# Side-chain substitutions in a nanobody against receptor-type tyrosine-protein phosphatase F

The binder covered several β-strands and neighbouring loops on a fibronectin type-III domain of mouse receptor-type tyrosine-protein phosphatase F. This surface mixed hydrophobic side chains with polar groups and exposed backbone.

Target sequence: FAKNFRVAAAMKTSVLLSWEVPDSYKSAVPFKILYNGQSVEVDGHSMRKLIADLQPNTEYSFVLMNRGSSAGGLQHLVSIRTAPD

Starting nanobody: QVQLVESGGGLVQPGGSLRLSCAASGFTSSNALMGWFRQDPGKEREFVAALVLRNGFTAYADSVKGRFTISRDNAKNTLYLQMNNPKPEDTAVYYCARVEFPRGSSGDLGEYYWGQGTQVTVSS

Predicted structure:
């Protein structure tokens, strides 16, 4: 499973998300990040993703979803406010 | 004692509509999300939709976007899935899930609670 899902940087119109994937946990199945009515796929070995085209000074919630063989792919939730304009 | 109880499943024709309900009880945290998953026999559970309880943000699987709508009634502590224009491939057992994050956004894994599931069958 991915661990330590967090905001690594919060800017005016973007957020850099970061997480850790243990070496023993190999999957070809991509992760998804859910936010603001959208989802984006991220390669299953990736440990960061830049989310762009956000509004300044706005709260967002991001959910990391792992599509493993186990039930319940929704694993992590973080919330952050983008920087002021 | 925490509990999730789904209802509203059944047989529906393509092009019709069906609304699933999930009554939640015993939960004390608002730092949570709720969602719907579905499962065919012999396959893994598939994400359908989620709603973040704090701010009402929603997300959908691509296969249901524009057809299904997740919503809630805070007064009744109930989550809904409105299924419009269902297709035969939407046939599955639908599960309500609640994921609580007791330590907030610190990166801890959420704690999952599952309902028993409700069967939806879309006739062709």

Numbering is sequential along each chain, with no antibody scheme applied. All structures and binding effects were computed, not measured. Each variant was made from and compared with the template, the best design up to that point. Residues belong to the binder unless marked as the target's.

## 1. Asn31Gln and Gly110Pro

Asn31 in CDR1 grazed target Leu77, and Gly110 in CDR3 formed a backbone hydrogen bond with target Gln75. The pair pushed predicted binding upward and entered the template. The longer Gln31 lay against target Leu77 and hydrogen-bonded to its backbone. Pro110 traded the backbone bond for packing on target Gln75, perhaps stiffening the loop. Either substitution could have supplied the gain.

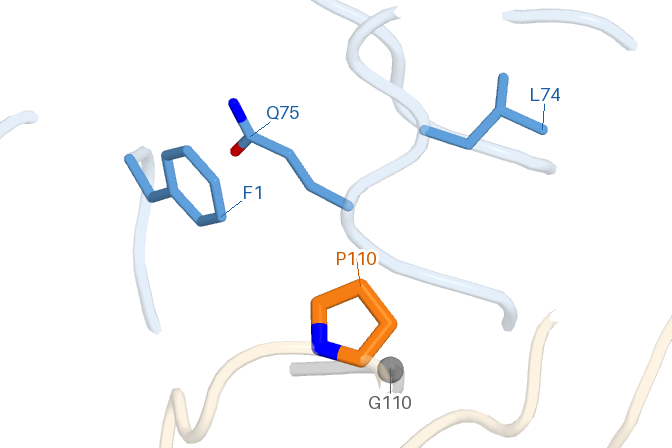
Gly110Pro near target Phe1, Leu74 and Gln75, with the old side chain gray, the new one orange and the target blue. Each close-up shows one of several predicted models, with close polar atoms joined by dashes; the text goes by what most predictions agree on, which may be fewer bonds.

## 2. Phe57Met

Phe57 in CDR2 rested on target Asn36, Glu59, Tyr60 and Ser61. Modelled binding after Phe57Met was better than the template's, and the substitution was kept. Met57 touched target Tyr35, Asn36 and Ser61; a flexible chain may have fitted there better than a rigid ring.

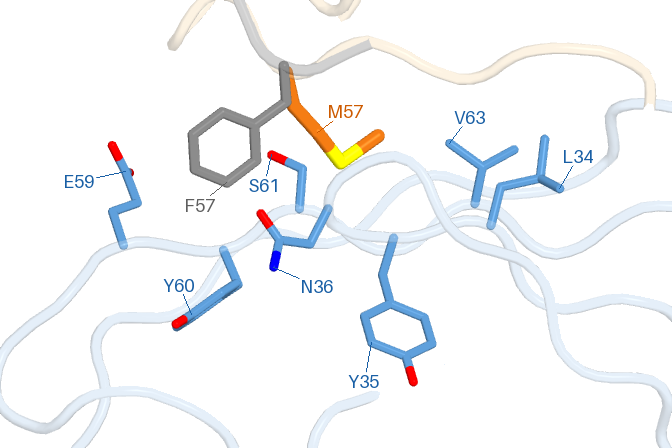
Phe57Met near target Tyr35, Asn36, Tyr60 and Ser61.

## 3. Phe101Gln

Phe101 in CDR3 lay across target Gln75, His76 and Leu77. The Phe101Gln change badly hurt predicted binding and was discarded. Glutamine contacted only target Leu77, and a new hydrogen bond to that backbone apparently could not replace the ring's broad coverage.

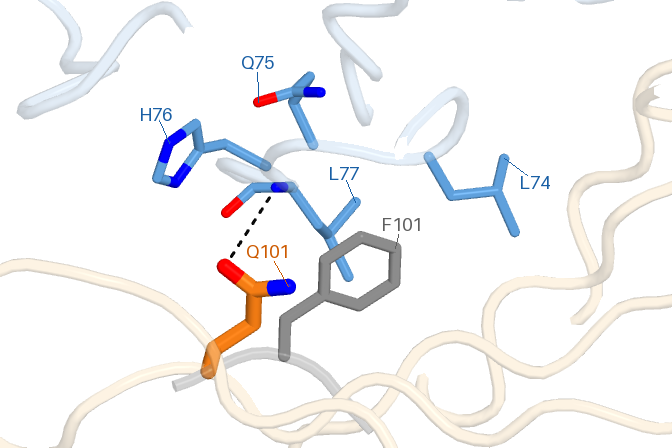
Phe101Gln beside target Gln75, His76 and Leu77.

## 4. Asn55Asp

Asn55 in CDR2 hydrogen-bonded to target Ser61. The computed consequence of Asn55Asp was preserved binding, and the template stood. The similarly shaped aspartate kept that bond and added one to the serine's backbone, without evident benefit.

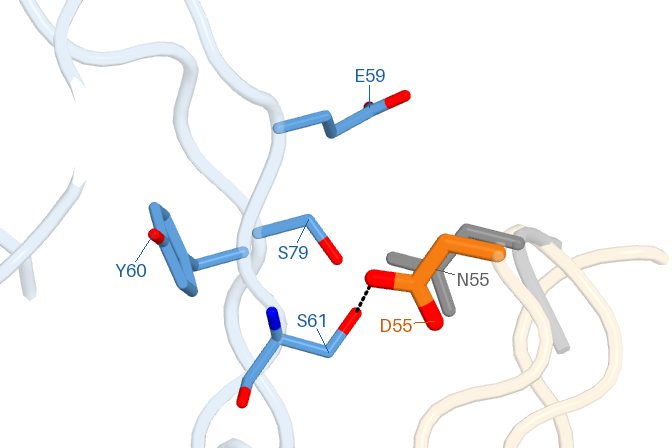
Asn55Asp near target Glu59 and Ser61.

## 5. Ala59Leu

Ala59 in CDR2 touched target Leu34. Ala59Leu raised predicted binding and was carried forward. Leucine also reached target Tyr35 and Val63, probably filling hydrophobic space that a methyl group had left open. Met57 gained contact with target Tyr60.

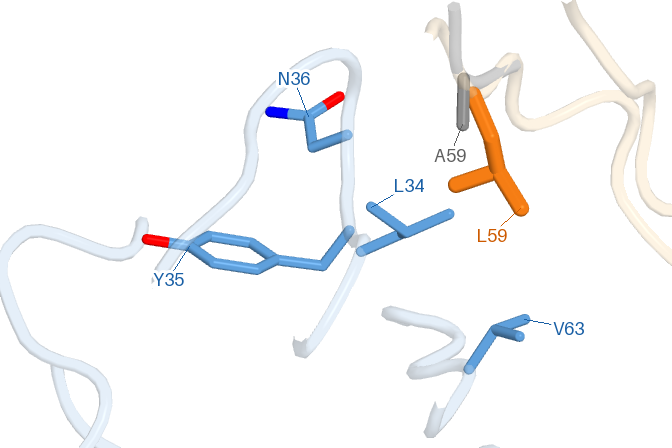
Ala59Leu near target Leu34, Tyr35 and Val63.

## 6. Leu33Arg and Phe101Trp

Leu33 in CDR1 sat against target Leu74, while Phe101 covered target Gln75 through Leu77. Predicted binding fell far below the template's, and both were dropped. No reliable pose emerged. A charge beside a hydrophobic patch or an oversized ring could have been responsible.

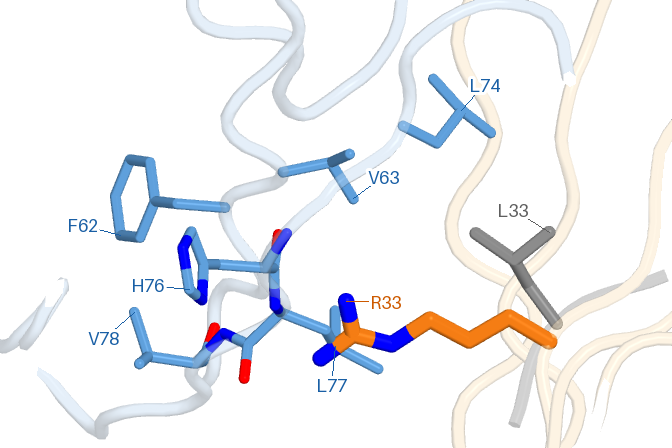
Leu33Arg laid onto the earlier design's pose, near target Val63, Leu74 and Leu77.

## 7. Asn55Ser and Tyr112Phe

Asn55 hydrogen-bonded to target Ser61, and Tyr112 in CDR3 to the backbone of target Leu74. The double change hurt modelled binding and was not kept. Ser55 retained its bond, while Phe112, lacking the hydroxyl, packed against target Ala71 and Leu74. Framework contacts shifted too, leaving the cause unclear.

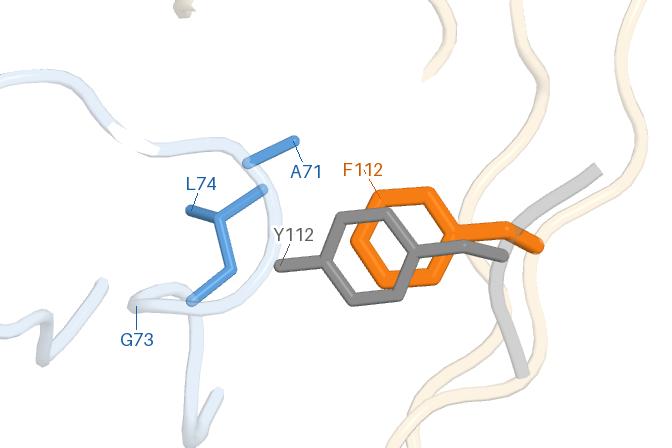
Tyr112Phe near target Ala71, Gly73 and Leu74.

## 8. Ser105Gly and Pro110Phe

In CDR3, Ser105 brushed target Asn4 and Phe5, and Pro110 rested on target Gln75. The predicted consequence was weakened binding, so the template stayed. Gly105 skimmed target Leu77 and Phe110 still met target Gln75, but Phe101 lost target His76. Both substitutions allowed more backbone freedom, which may have unsettled the loop.

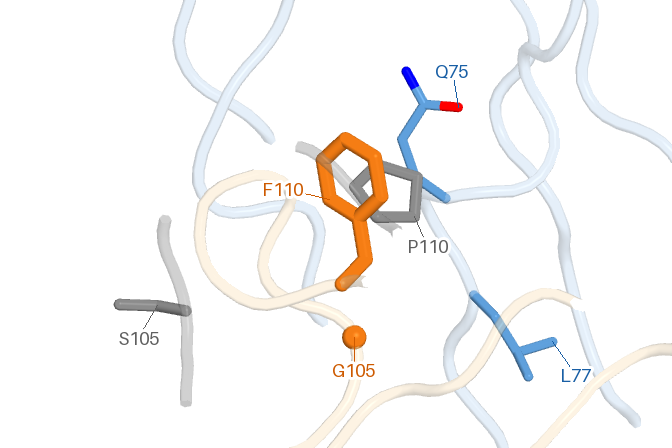
Ser105Gly and Pro110Phe near target Gln75 and Leu77, with the old binder laid onto the new pose.

## 9. Leu59Asn and Phe101Glu

Leu59 contacted target Leu34, Tyr35 and Val63, and Phe101 spanned target Gln75 through Leu77. These substitutions drove predicted binding steeply downward and were rejected. The variant had no dependable pose, plausibly because polar groups replaced hydrophobic ones at both sites.

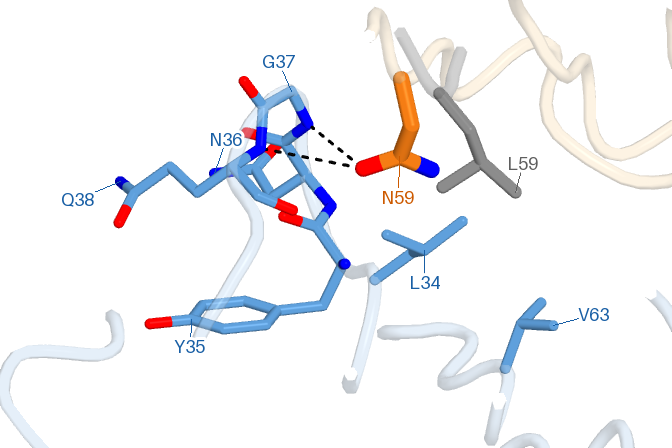
Leu59Asn near target Leu34, Tyr35 and Val63.

## 10. Ser105Gly and Leu109Tyr

Ser105 lightly touched target Asn4 and Phe5, and Leu109 in CDR3 leaned on target Phe1. Computed binding afterward was on par with that of the template, which was retained. Gly105 made backbone hydrogen bonds with target Asn4 and Phe5, and Tyr109 stayed on target Phe1. This tolerance of Gly105 pointed toward Phe110 as the liability in variant 8.

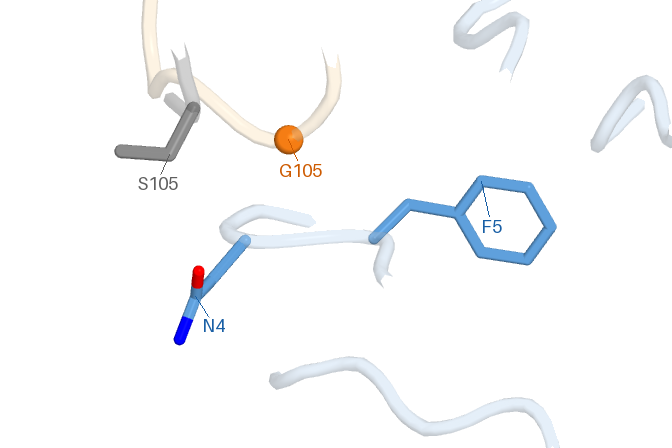
Ser105Gly beside target Asn4 and Phe5.

## 11. Met34Leu and Tyr112Phe

Met34 in CDR1 had no stable target contact, and Tyr112 hydrogen-bonded to the backbone of target Leu74. The change helped predicted binding, and both joined the template. Leu34 likewise made no stable contact, while Phe112 packed against target Ala71 and Leu74. In the framework, Phe37 reached target Ala71 and Glu44 hydrogen-bonded to target Ser70. Variant 7 had shown these same contacts, so Ser55 may have cost binding there, or Leu34 may have helped indirectly here.

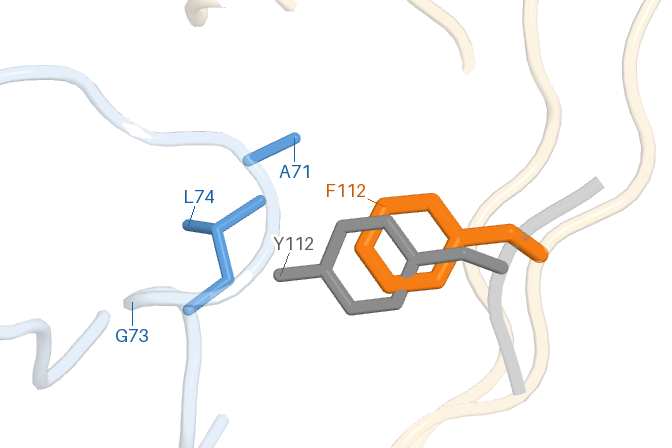
Tyr112Phe beside target Ala71, Gly73 and Leu74.

## 12. Phe101Pro

Phe101 still covered target Gln75, His76 and Leu77. The modelled consequence of Phe101Pro was greatly weakened binding, and it was discarded. Proline held no lasting target contact, and Gln31 lost target Leu77. As with glutamine, removing the broad aromatic face probably explained the loss.

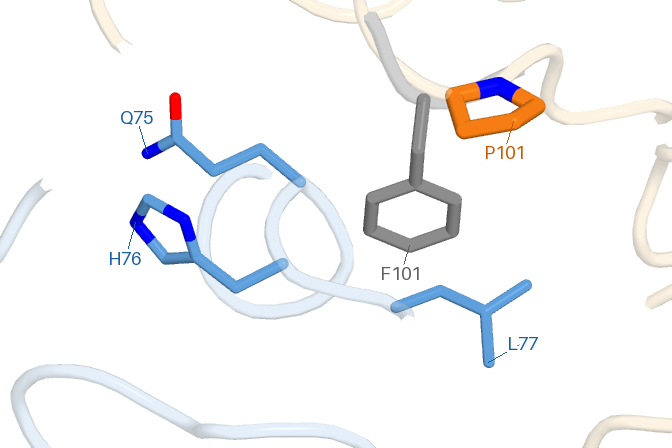
Phe101Pro beside target Gln75, His76 and Leu77.

## 13. Pro110Tyr

Pro110 lay against target Gln75. Pro110Tyr sent predicted binding sharply downward and was dropped. Tyrosine kept that contact, but Gln31 lost target Leu77 and Glu44 lost its bond to target Ser70. The bulkier, less constrained residue seemed to shift the binder's seating.

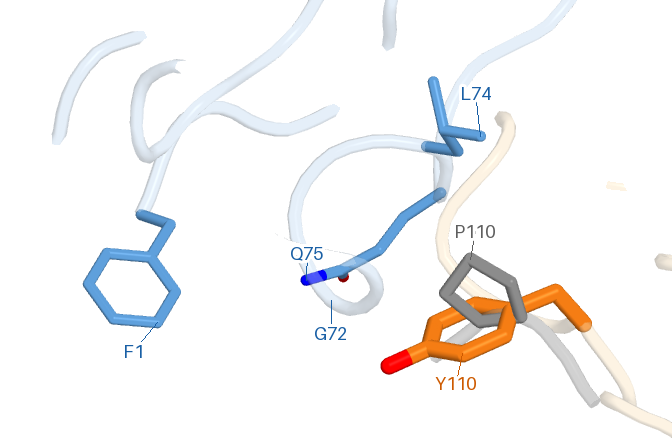
Pro110Tyr near target Phe1, Leu74 and Gln75.

## 14. Pro110Gly

This substitution restored the starting residue where proline met target Gln75. Expected binding was far worse than the template's, so proline stayed. Glycine scarcely reached target Gln75, and packing was lost between Gln31 and target Leu77 and between Leu33 and target Val63. With both smaller and larger residues faring poorly, proline's compact, rigid ring was the likely asset.

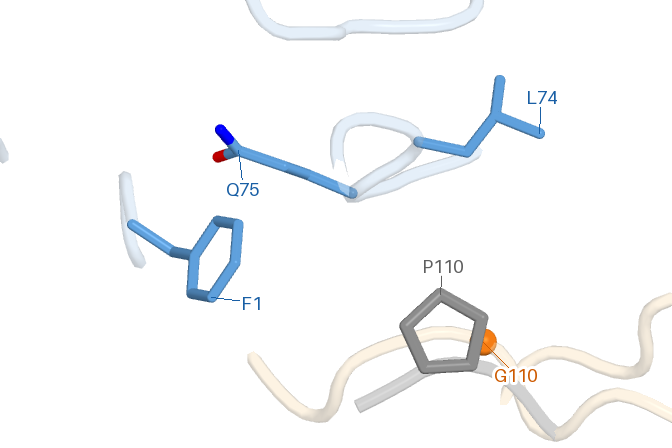
Pro110Gly near target Phe1, Leu74 and Gln75.

## 15. Arg54Thr and Phe112Trp

Arg54 in CDR2 formed a salt bridge with target Glu59, and Phe112 rested on target Ala71 and Leu74. The change severely hurt predicted binding and was rejected. Thr54 made no persistent contact, while Trp112 kept both partners. The missing salt bridge was a plausible cause, although tryptophan's bulk could also have mattered.

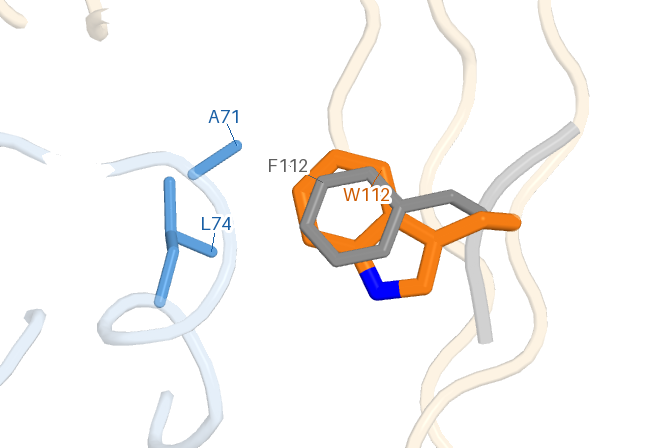
Phe112Trp near target Ala71 and Leu74.

## 16. Arg103Glu and Leu109Gly

Arg103 in CDR3 had no regular target contact, and Leu109 touched target Phe1. The computed consequence was essentially unchanged binding, and the template remained. Glu103 also found no partner, and Gly109 only grazed target Phe1, suggesting that neither side chain had contributed much.

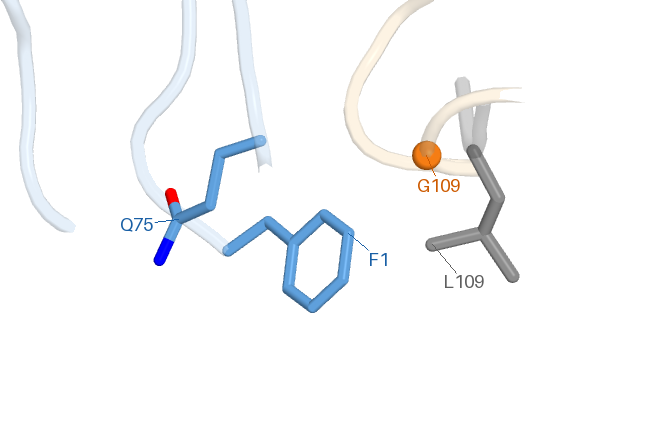
Leu109Gly near target Phe1 and Gln75.

## 17. Glu100Asp and Leu109Gly

Glu100 in CDR3 lacked a steady target contact, while Leu109 lay on target Phe1. The pair left predicted binding about level and was not adopted. Asp100 gained no contact, and Gly109 again hardly met target Phe1, reinforcing the inference that this packing was dispensable.

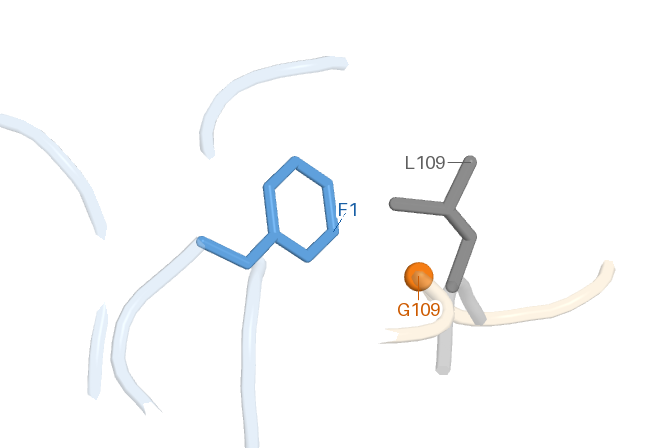
Leu109Gly beside target Phe1.

## What this target wants from a binder

Variant 11 was the best design, carrying Asn31Gln, Met34Leu, Phe57Met, Ala59Leu, Gly110Pro and Tyr112Phe. Its predicted binding was far better than the starting nanobody's, with a confidently modelled interface.

Final sequence: QVQLVESGGGLVQPGGSLRLSCAASGFTSSQALLGWFRQDPGKEREFVAALVLRNGMTLYADSVKGRFTISRDNAKNTLYLQMNNPKPEDTAVYYCARVEFPRGSSGDLPEFYWGQGTQVTVSS

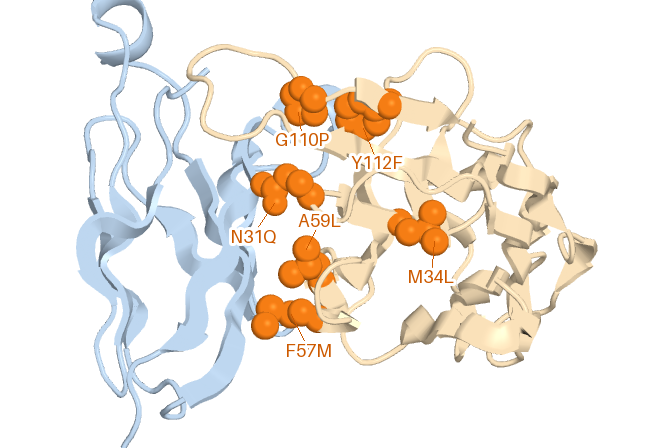
The whole final complex, with the target pale blue, the binder pale orange and side chains that differ from the start as orange spheres.

The predictions favored phenylalanine at binder position 101 over target Gln75 through Leu77, and proline at 110 against target Gln75. In CDR2 they favored flexible methionine at 57 and leucine at 59, the latter reaching target Leu34, Tyr35 and Val63. Position 55 accepted asparagine or aspartate as a hydrogen-bond partner for target Ser61.

Paired substitutions gave less certain support to Gln31 at target Leu77, hydrophobic Leu33 near target Val63, positively charged Arg54 opposite target Glu59, and Phe112 on target Ala71 and Leu74. Binder positions 100, 103, 105 and 109 appeared tolerant.

Above all, the predictions argued against removing the aromatic ring at binder position 101 or exchanging Pro110 for glycine or an aromatic residue. More tentatively, they disfavored polar or charged side chains at 33 and 59, and losing the salt bridge at 54.